# A nanobody interface on a Paenibacillus DUF2071 protein

The nanobody covers a largely nonpolar surface of a DUF2071 domain-containing protein from Paenibacillus, where two helical segments meet neighbouring strands and loops bearing several acidic residues.

Target sequence: MKLSELNPHRPWPLPASPWIMSQVWRHVTFLHWAIEPSILAPFIPEDLILDTYQGKAWISYSCLNVYHAKLRFVPPVPGMLSFNQINIRTYVRSAEGKPGVYFLKIGATNRFVTFGCSTFMHLPFVHNNYQLTTAAPAAHQKFGAVHIACAFPEQEVLRCVVTPVSQPYPATAYPLTTWLTERYSMYTDAQHPFPLREQTTPGTSQILICEVTHHPWTLQDADITVESNSLLAPYGFDLSKAPSLVTYTKELKAYIWGFRNISL

Starting nanobody sequence: QVQLQESGGGLVQPGGSLRLSCAASGFTFSDASMSWVRQAPGEGREWVSSIGPKSGKTYYADSVKGRFTIARDNVKNTLYLLMDSLKSDDTAVYYCARIPRGFSGGVSWGQGTQVTVSS

Predicted structure:
Amino acid sequence: MKLSELNPHRPWPLPASPWIMSQVWRHVTFLHWAIEPSILAPFIPEDLILDTYQGKAWISYSCLNVYHAKLRFVPPVPGMLSFNQINIRTYVRSAEGKPGVYFLKIGATNRFVTFGCSTFMHLPFVHNNYQLTTAAPAAHQKFGAVHIACAFPEQEVLRCVVTPVSQPYPATAYPLTTWLTERYSMYTDAQHPFPLREQTTPGTSQILICEVTHHPWTLQDADITVESNSLLAPYGFDLSKAPSLVTYTKELKAYIWGFRNISL
Amino acid sequence: QVQLQESGGGLVQPGGSLRLSCAASGFTFSDASMSWVRQAPGEGREWVSSIGPKSGKTYYADSVKGRFTIARDNVKNTLYLLMDSLKSDDTAVYYCARIPRGFSGGVSWGQGTQVTVSS
């Protein structure tokens, strides 16, 4: 199957350049909160436009297992193929109106991956402790629960249990789930923890874009029990209220392009 | 090291005015988004207003729109909050905050300045 055939709903064409990495995302749990745009806007780079749905901005956690991470044309390296990842993201558009996600923070359980991604791919990766455990369905449940325990070095934590409760459905079945999940551009700041890299030229945007493609998301509605959620407390967000929407995806394969400056 | 020092708080009658200042050092002030956040007794922190980098866009909570004005002086590295038409509900400790791009660093907070509105 050609990559262009994976997703007819992709709003922009695939990049002309070849993709560089594939990943299988497993046990993907989305936790979504609607918030006032004015509270979030100060965290968004000036080159990006905070996107809204029905007058609200959205913050999401995506909690997942990355399985079989492979660089194109590079043999797999044992110990780098699978790891747990949590993304804290919001929804943005470029000046051209190109929709995508802005990663506010990313936690991953593999130190080599976090170092490589932060240093060479300019993603805001931080090494964290993240346990993801799946359970078989109890006798009265249709689907097994997912247990999430995640801790960042500054003692920011998420502990919750997520139980899928619906049959699977395509994200494209509803406007909100489409808007939240059918995003194919990832935006980040160009940050250089090492002085060995060439600095950006004055007058050039500091925002990088990474393209991704995959089949449309297949989602399940899920119930959640939150034991603790302090991930955003240092930033002044009170997310003690239940998420506005919780969904689960068992598995999705993705193809990922290299980063480029959005001004090019 | 980021340092933020608020001043200008005090006791004022309803309908009165105050100007808060926040002196900033330890970072490139003009490149940062800045915010005012307040905390009333027995309550959580409530976002009040933000201003983007340089001559950036301003944002206000609905509860203060039309009454409060946020401003920055990038030469003096100072953030301001001009508060007019003060109400008893505005009584709180007001904090200056430096907002990171994304969540790669934490929010830096000042020590706060008390504003008390009472008749």
């Amino acid at each position: 199957m050609k990559l262009s055939e994976l997703n007819p709903h992709r709003p922009w064409p695939l990049p002309a350049s070849p993709w560089i990495m594939s990943q299988v995302w497993r046990h993907v749990t989305f936790l979504h909160w609607a918030i006032e745009p004015s509270i979030l806007a100060p965290f968004i780079p000036e080159d990006l436009i905070l996107d809204t749905y029905q007058g609200k901005a959205w913050i999401s956690y995506s909690c997942l297992n990355v399985y079989h991470a492979k660089l194109r044309f590079v043999p797999p390296v044992p110990g780098m193929l699978s790891f747990n990842q949590i993304n804290i993201r919001t929804y943005v558009r470029s000046a051209e109106g190109k929709p995508g996600v802005y990663f506010l923070k990313i936690g991953a359980t593999n130190r080599f991956v976090t170092f490589g991604c932060s240093t060479f791919m300019h993603l805001p990766f931080v090494h964290n402790n993240y346990q993801l455990t799946t359970a078989a369905p109890a006798a009265h449940q249709k689907f097994g629960a997912v247990h999430i325990a995640c801790a960042f070095p500054e003692q920011e934590v998420l502990r919750c249990v997520v139980t899928p409760v619906s049959q699977p459905y395509p994200a494209t079945a509803y406007p909100l789930t489409t808007w939240l999940t059918e995003r194919y551009s990832m935006y980040t700041d160009a940050q250089h923890p090492f002085p060995l890299r060439e600095q950006t030229t004055p007058g050039t945007s500091q925002i990088l874009i990474c393209e991704v493609t995959h089949h449309p998301w297949t989602l399940q509605d899920a119930d959640i029990t939150v034991e603790s959620n302090s991930l955003l407390a240092p930033y002044g967000f009170d997310l003690s209220k239940a998420p506005s929407l919780v969904t689960y995806t068992k598995e999705l394969k993705a193809y990922i392009w290299g980063f480029r400056n959005i001004s090019l | 090291q980021v340092q933020l020092q608020e001043s200008g708080g005090g006791l004022v009658q309803p309908g009165g005015s105050l100007r808060l200042s926040c002196a900033a050092s330890g970072f490139t002030f003009s490149d940062a988004s800045m915010s005012w956040v307040r905390q009333a007794p027995g309550e959580g922190r409530e976002w009040v207003s933000s201003i983007g980098p340089k001559s950036g866009k301003t944002y206000y909570a609905d509860s203060v729109k039309g009454r409060f004005t946020i401003a920055r002086d990038n030469v003096k590295n100072t953030l301001y909050l001009l508060m007019d038409s003060l109400k008893s509900d505005d009584t709180a400790v007001y904090y200056c905050a430096r907002i990171p791009r994304g969540f790669s660093g934490g929010v830096s907070w000042g020590q706060g300045t008390q504003v008390t509105v009472s008749s």

All structures and changes in binding described here are computational predictions, and none has been tested by experiment. Residues are numbered sequentially along each chain, without an antibody numbering scheme.

In the starting model, binder residues S33, W47, S50 and Y59 lie along the target helix that carries S38, I39, A41, P42 and F43. CDR3 covers the end of this helix and extends to target L104, D189 and Y235. Each design makes one replacement in the parent sequence, meaning the best sequence up to that point, and is compared with it.

## Around target residues 42 to 46

The first design is R101->S, in CDR3. The arginine lies against target P45 and D189 and forms a salt bridge with the latter. The replacement is expected to reduce affinity greatly, so the parent sequence is kept. The variant cannot be placed reliably on the target, but a short, neutral serine presumably supplies neither the reach nor the charge of arginine.

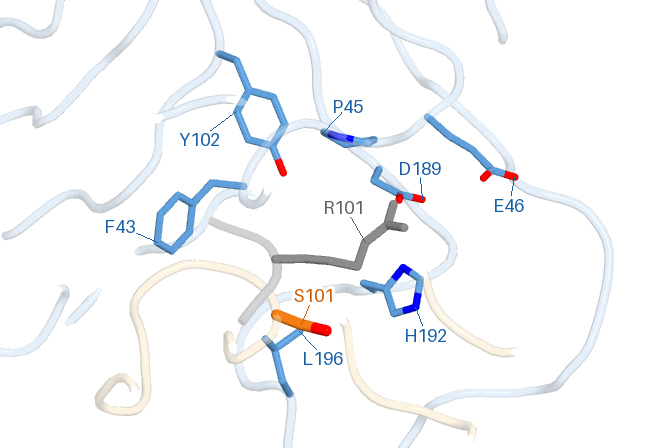
R101->S near target P45, Y102 and D189, with the old side chain in gray, the new one in orange and target residues in blue. Only one of the repeated predictions is pictured each time, with dashes for its possible hydrogen bonds; the description keeps to bonds found in a majority of the models.

In CDR2, S50->V changes a small residue that rests on target P42. This design is predicted to bind far worse and is set aside. Its binding geometry is uncertain, although one possibility is that branched valine needs more room than the proline ring leaves.

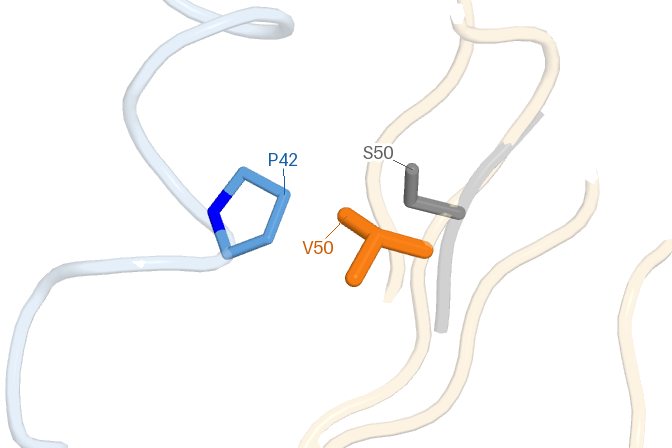
S50->V beside target P42.

Further along CDR2, P53->A replaces a proline that only grazes target E46. The predicted effect is positive, and this design becomes the parent sequence. The backbones of binder A53, K54 and S55 now all hydrogen-bond to target E46, as does the S55 side chain. Proline has no amide hydrogen and restricts the backbone, so alanine probably lets the loop arrange its donors around the carboxylate.

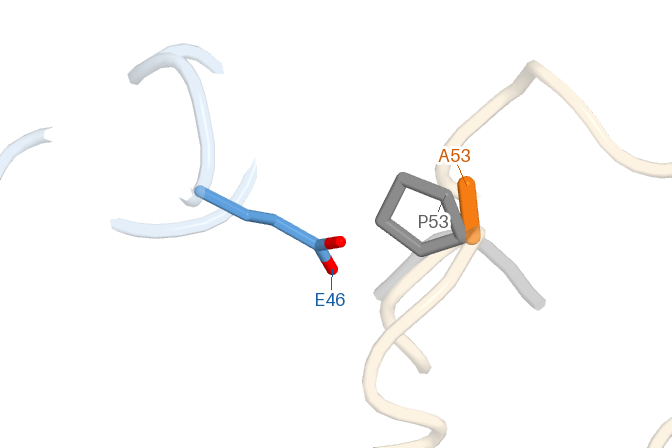
P53->A beside target E46.

## CDR3 and the nonpolar surface around target F43

Binder F103 sits among target F43, I88, L104, K105, L232, Y235 and F237, while its backbone hydrogen-bonds to L104 and Y235. With F103->L, the nanobody is predicted to bind worse, and phenylalanine stays. Leucine retains the hydrogen bonds and much of the packing but no longer reaches target I88 or K105, which suggests that it fills the pocket less completely.

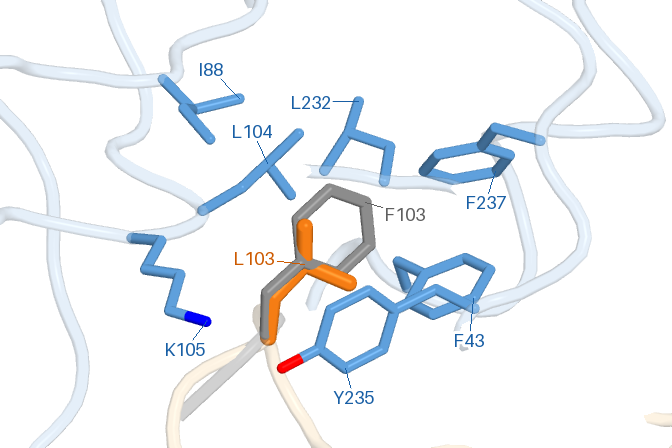
F103->L among target F43, I88, L104, K105, L232, Y235 and F237.

P100->W puts a large aromatic group in place of the CDR3 proline that leans on target F43. The predicted effect is strongly negative, and the replacement is dropped. No dependable model of the complex emerges. Tryptophan may be too bulky, and the loop may also need the constraint of proline.

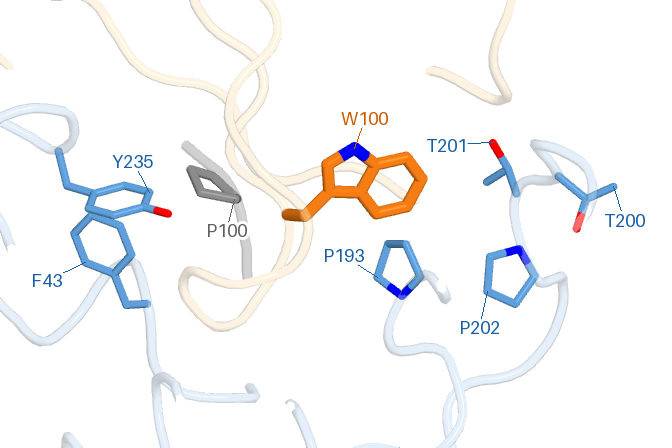
P100->W with target F43, P193, P202 and Y235.

P100->V exchanges the same proline, and its contact with target F43, for a residue of similar size. It too is expected to reduce affinity sharply, leaving the parent sequence unchanged. Valine loses F43 and only brushes target Y235. Elsewhere, binder S33 parts from target P42, and binder A53 loses its hydrogen bond to target E46. Since both replacements fare badly, the shape and rigidity of proline offer a likelier explanation than size alone.

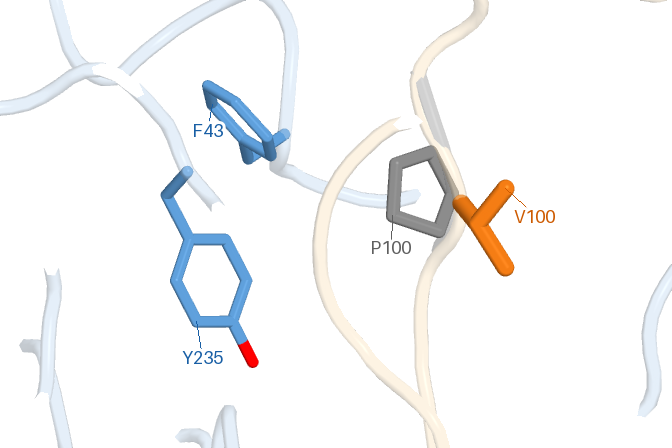
P100->V with target F43 and Y235.

## The target helix and the loop that follows it

Y59->L alters the CDR2 tyrosine that lies across target S38 and A41. The design is predicted to bind much worse and is not retained. Leucine makes only marginal contact with these residues, and binder S33 again loses its hydrogen bond and packing with target P42. The broad ring probably helps to seat this side of the nanobody on the helix.

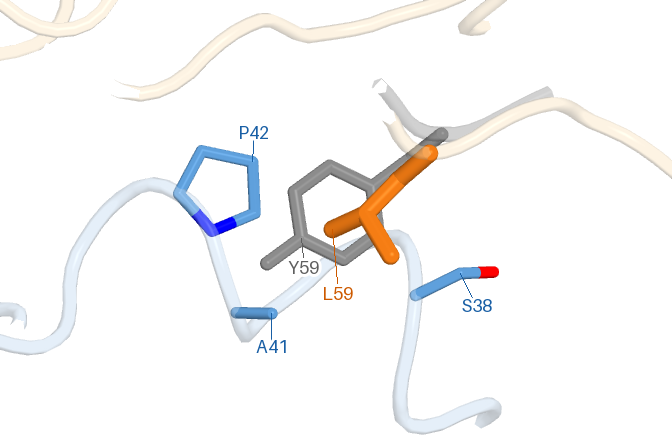
Y59->L against target S38, A41 and P42.

In CDR3, G102->M adds a side chain to a glycine whose backbone hydrogen-bonds to that of target F43. A strongly negative effect is predicted, so glycine remains. The resulting complex is too uncertain for contacts to be assigned. The loop may require either the close approach or the unusual backbone angles that glycine allows.

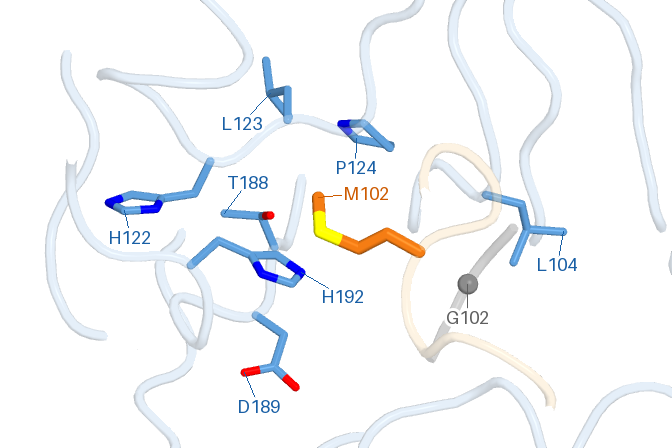
G102->M near target L104, H122, L123, P124 and D189.

K54->R exchanges one basic residue for another in CDR2, where the lysine engages target E46 through a backbone hydrogen bond. The replacement is expected to enhance affinity and joins A53 in the parent sequence. Arginine keeps that bond and adds a salt bridge to target D47. Its longer side chain and broad guanidinium group plausibly meet this carboxylate more readily than lysine can.

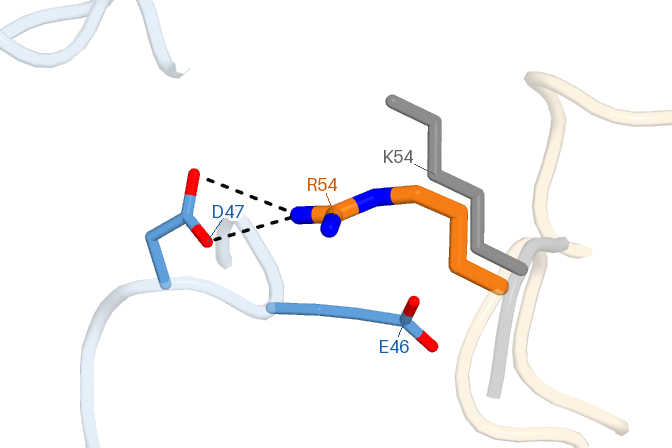
K54->R beside target E46 and D47.

## The pocket by target Y235 and the acidic borders

F103->S places a small polar residue at the CDR3 position that fills the pocket lined by target F43, L104, L232, Y235 and F237. This variant is predicted to bind far worse and is discarded. The nanobody shifts, leaving serine in weak contact with target H122, L123 and P124. Binder S104 gains contact with target V126 and binder V107 with target P234, but binder S33 and P100 lose target P42 and F43, respectively. The decline from phenylalanine through leucine to serine suggests that nonpolar bulk here anchors the whole interface.

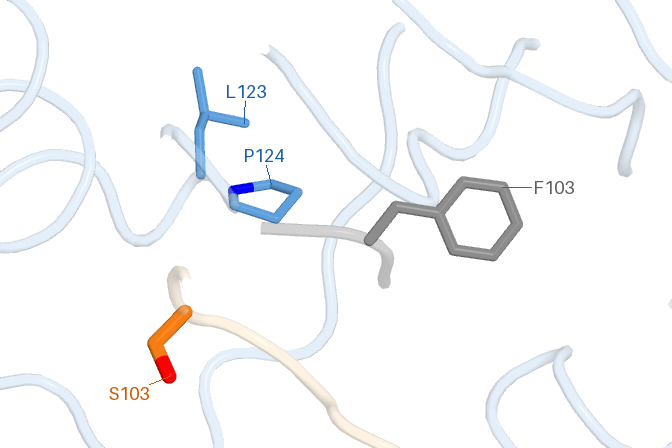
F103->S near target L123 and P124, with the previous binder superimposed on the new pose.

V107->F enlarges a CDR3 residue that rests against target Y235. The predicted effect is markedly negative, and the parent sequence stands. Phenylalanine touches both target F43 and Y235, and binder Y59 gains contact with target P42. These contacts do not explain the result, although the ring may be difficult to accommodate without strain.

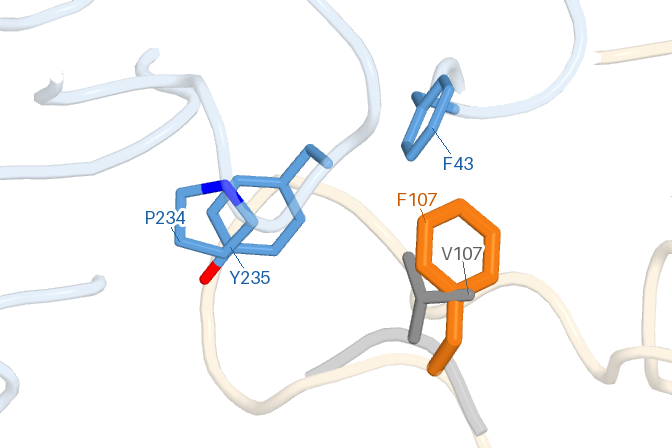
V107->F with target F43, P234 and Y235.

R101->P replaces the CDR3 arginine that contacts target P45 and pairs with target D189. It is expected to reduce affinity substantially and is not carried forward. Proline only skims target F43, Y102 and D189, and the backbone of binder G105 loses a hydrogen bond to target Y235. Like serine, proline cannot form the salt bridge, which is a likely common cause, and it may also distort the loop.

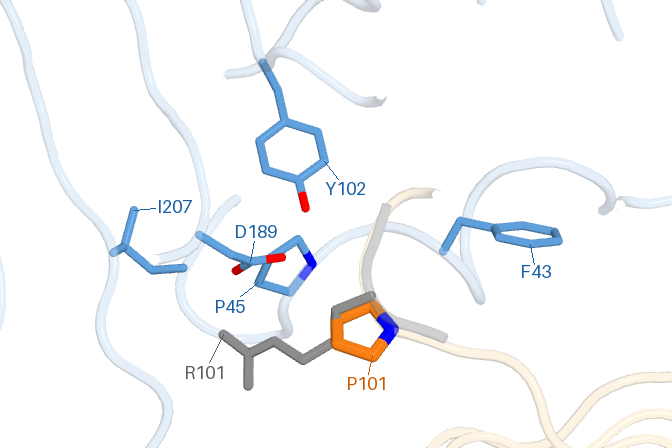
R101->P among target F43, P45, Y102 and D189.

R54->N puts a neutral amide in place of the CDR2 arginine, which bonds to target E46 through its backbone and to target D47 through its side chain. The design is predicted to bind worse, so arginine is retained. Asparagine preserves only the backbone bond. Lysine also lacks the salt bridge, supporting the inference that pairing with D47 gives arginine its advantage.

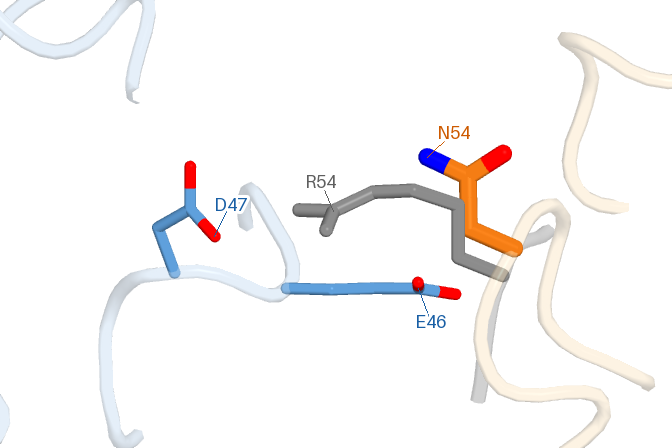
R54->N beside target E46 and D47.

V107->I adds one carbon to the binder valine that contacts target Y235. This replacement is expected to enhance affinity and enters the parent sequence. Isoleucine keeps Y235 and also reaches target F43. Phenylalanine touches the same residues with the opposite outcome, so the benefit probably depends on how well a compact aliphatic group fits between them.

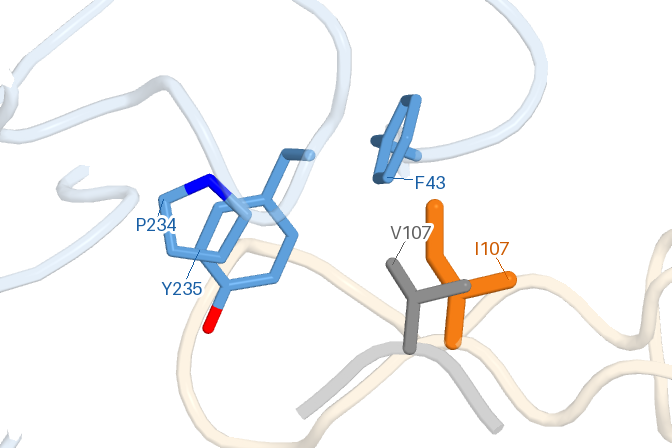
V107->I with target F43, P234 and Y235.

## The interface as a whole

The best design of the series is P53->A + K54->R + V107->I. It is predicted to bind far better than the starting nanobody, and its interface is modelled with confidence.

Final nanobody sequence: QVQLQESGGGLVQPGGSLRLSCAASGFTFSDASMSWVRQAPGEGREWVSSIGARSGKTYYADSVKGRFTIARDNVKNTLYLLMDSLKSDDTAVYYCARIPRGFSGGISWGQGTQVTVSS

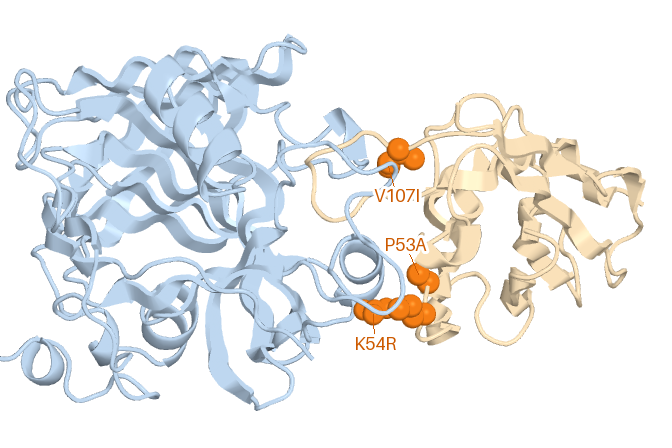
The final complex, with the target in pale blue, the binder in pale orange and side chains that differ from the start as orange spheres.

The predictions favor a binder whose CDR3 places a large aromatic residue, F103, in the nonpolar pocket and a long basic one, R101, against target D189, with P100 and G102 apparently preserving the loop's shape. Binder position 107 is best served by a medium-sized aliphatic side chain. Along the target helix, the models prefer a small residue at binder position 50 and an aromatic ring at 59. At the acidic loop, they favor alanine at binder position 53, whose backbone can bond to target E46, and arginine at 54 to reach target D47. They argue against shrinking the binder's anchor at 103, removing the charge at 54 or 101, replacing P100 or G102, putting proline at 53, or introducing an aromatic ring at 107.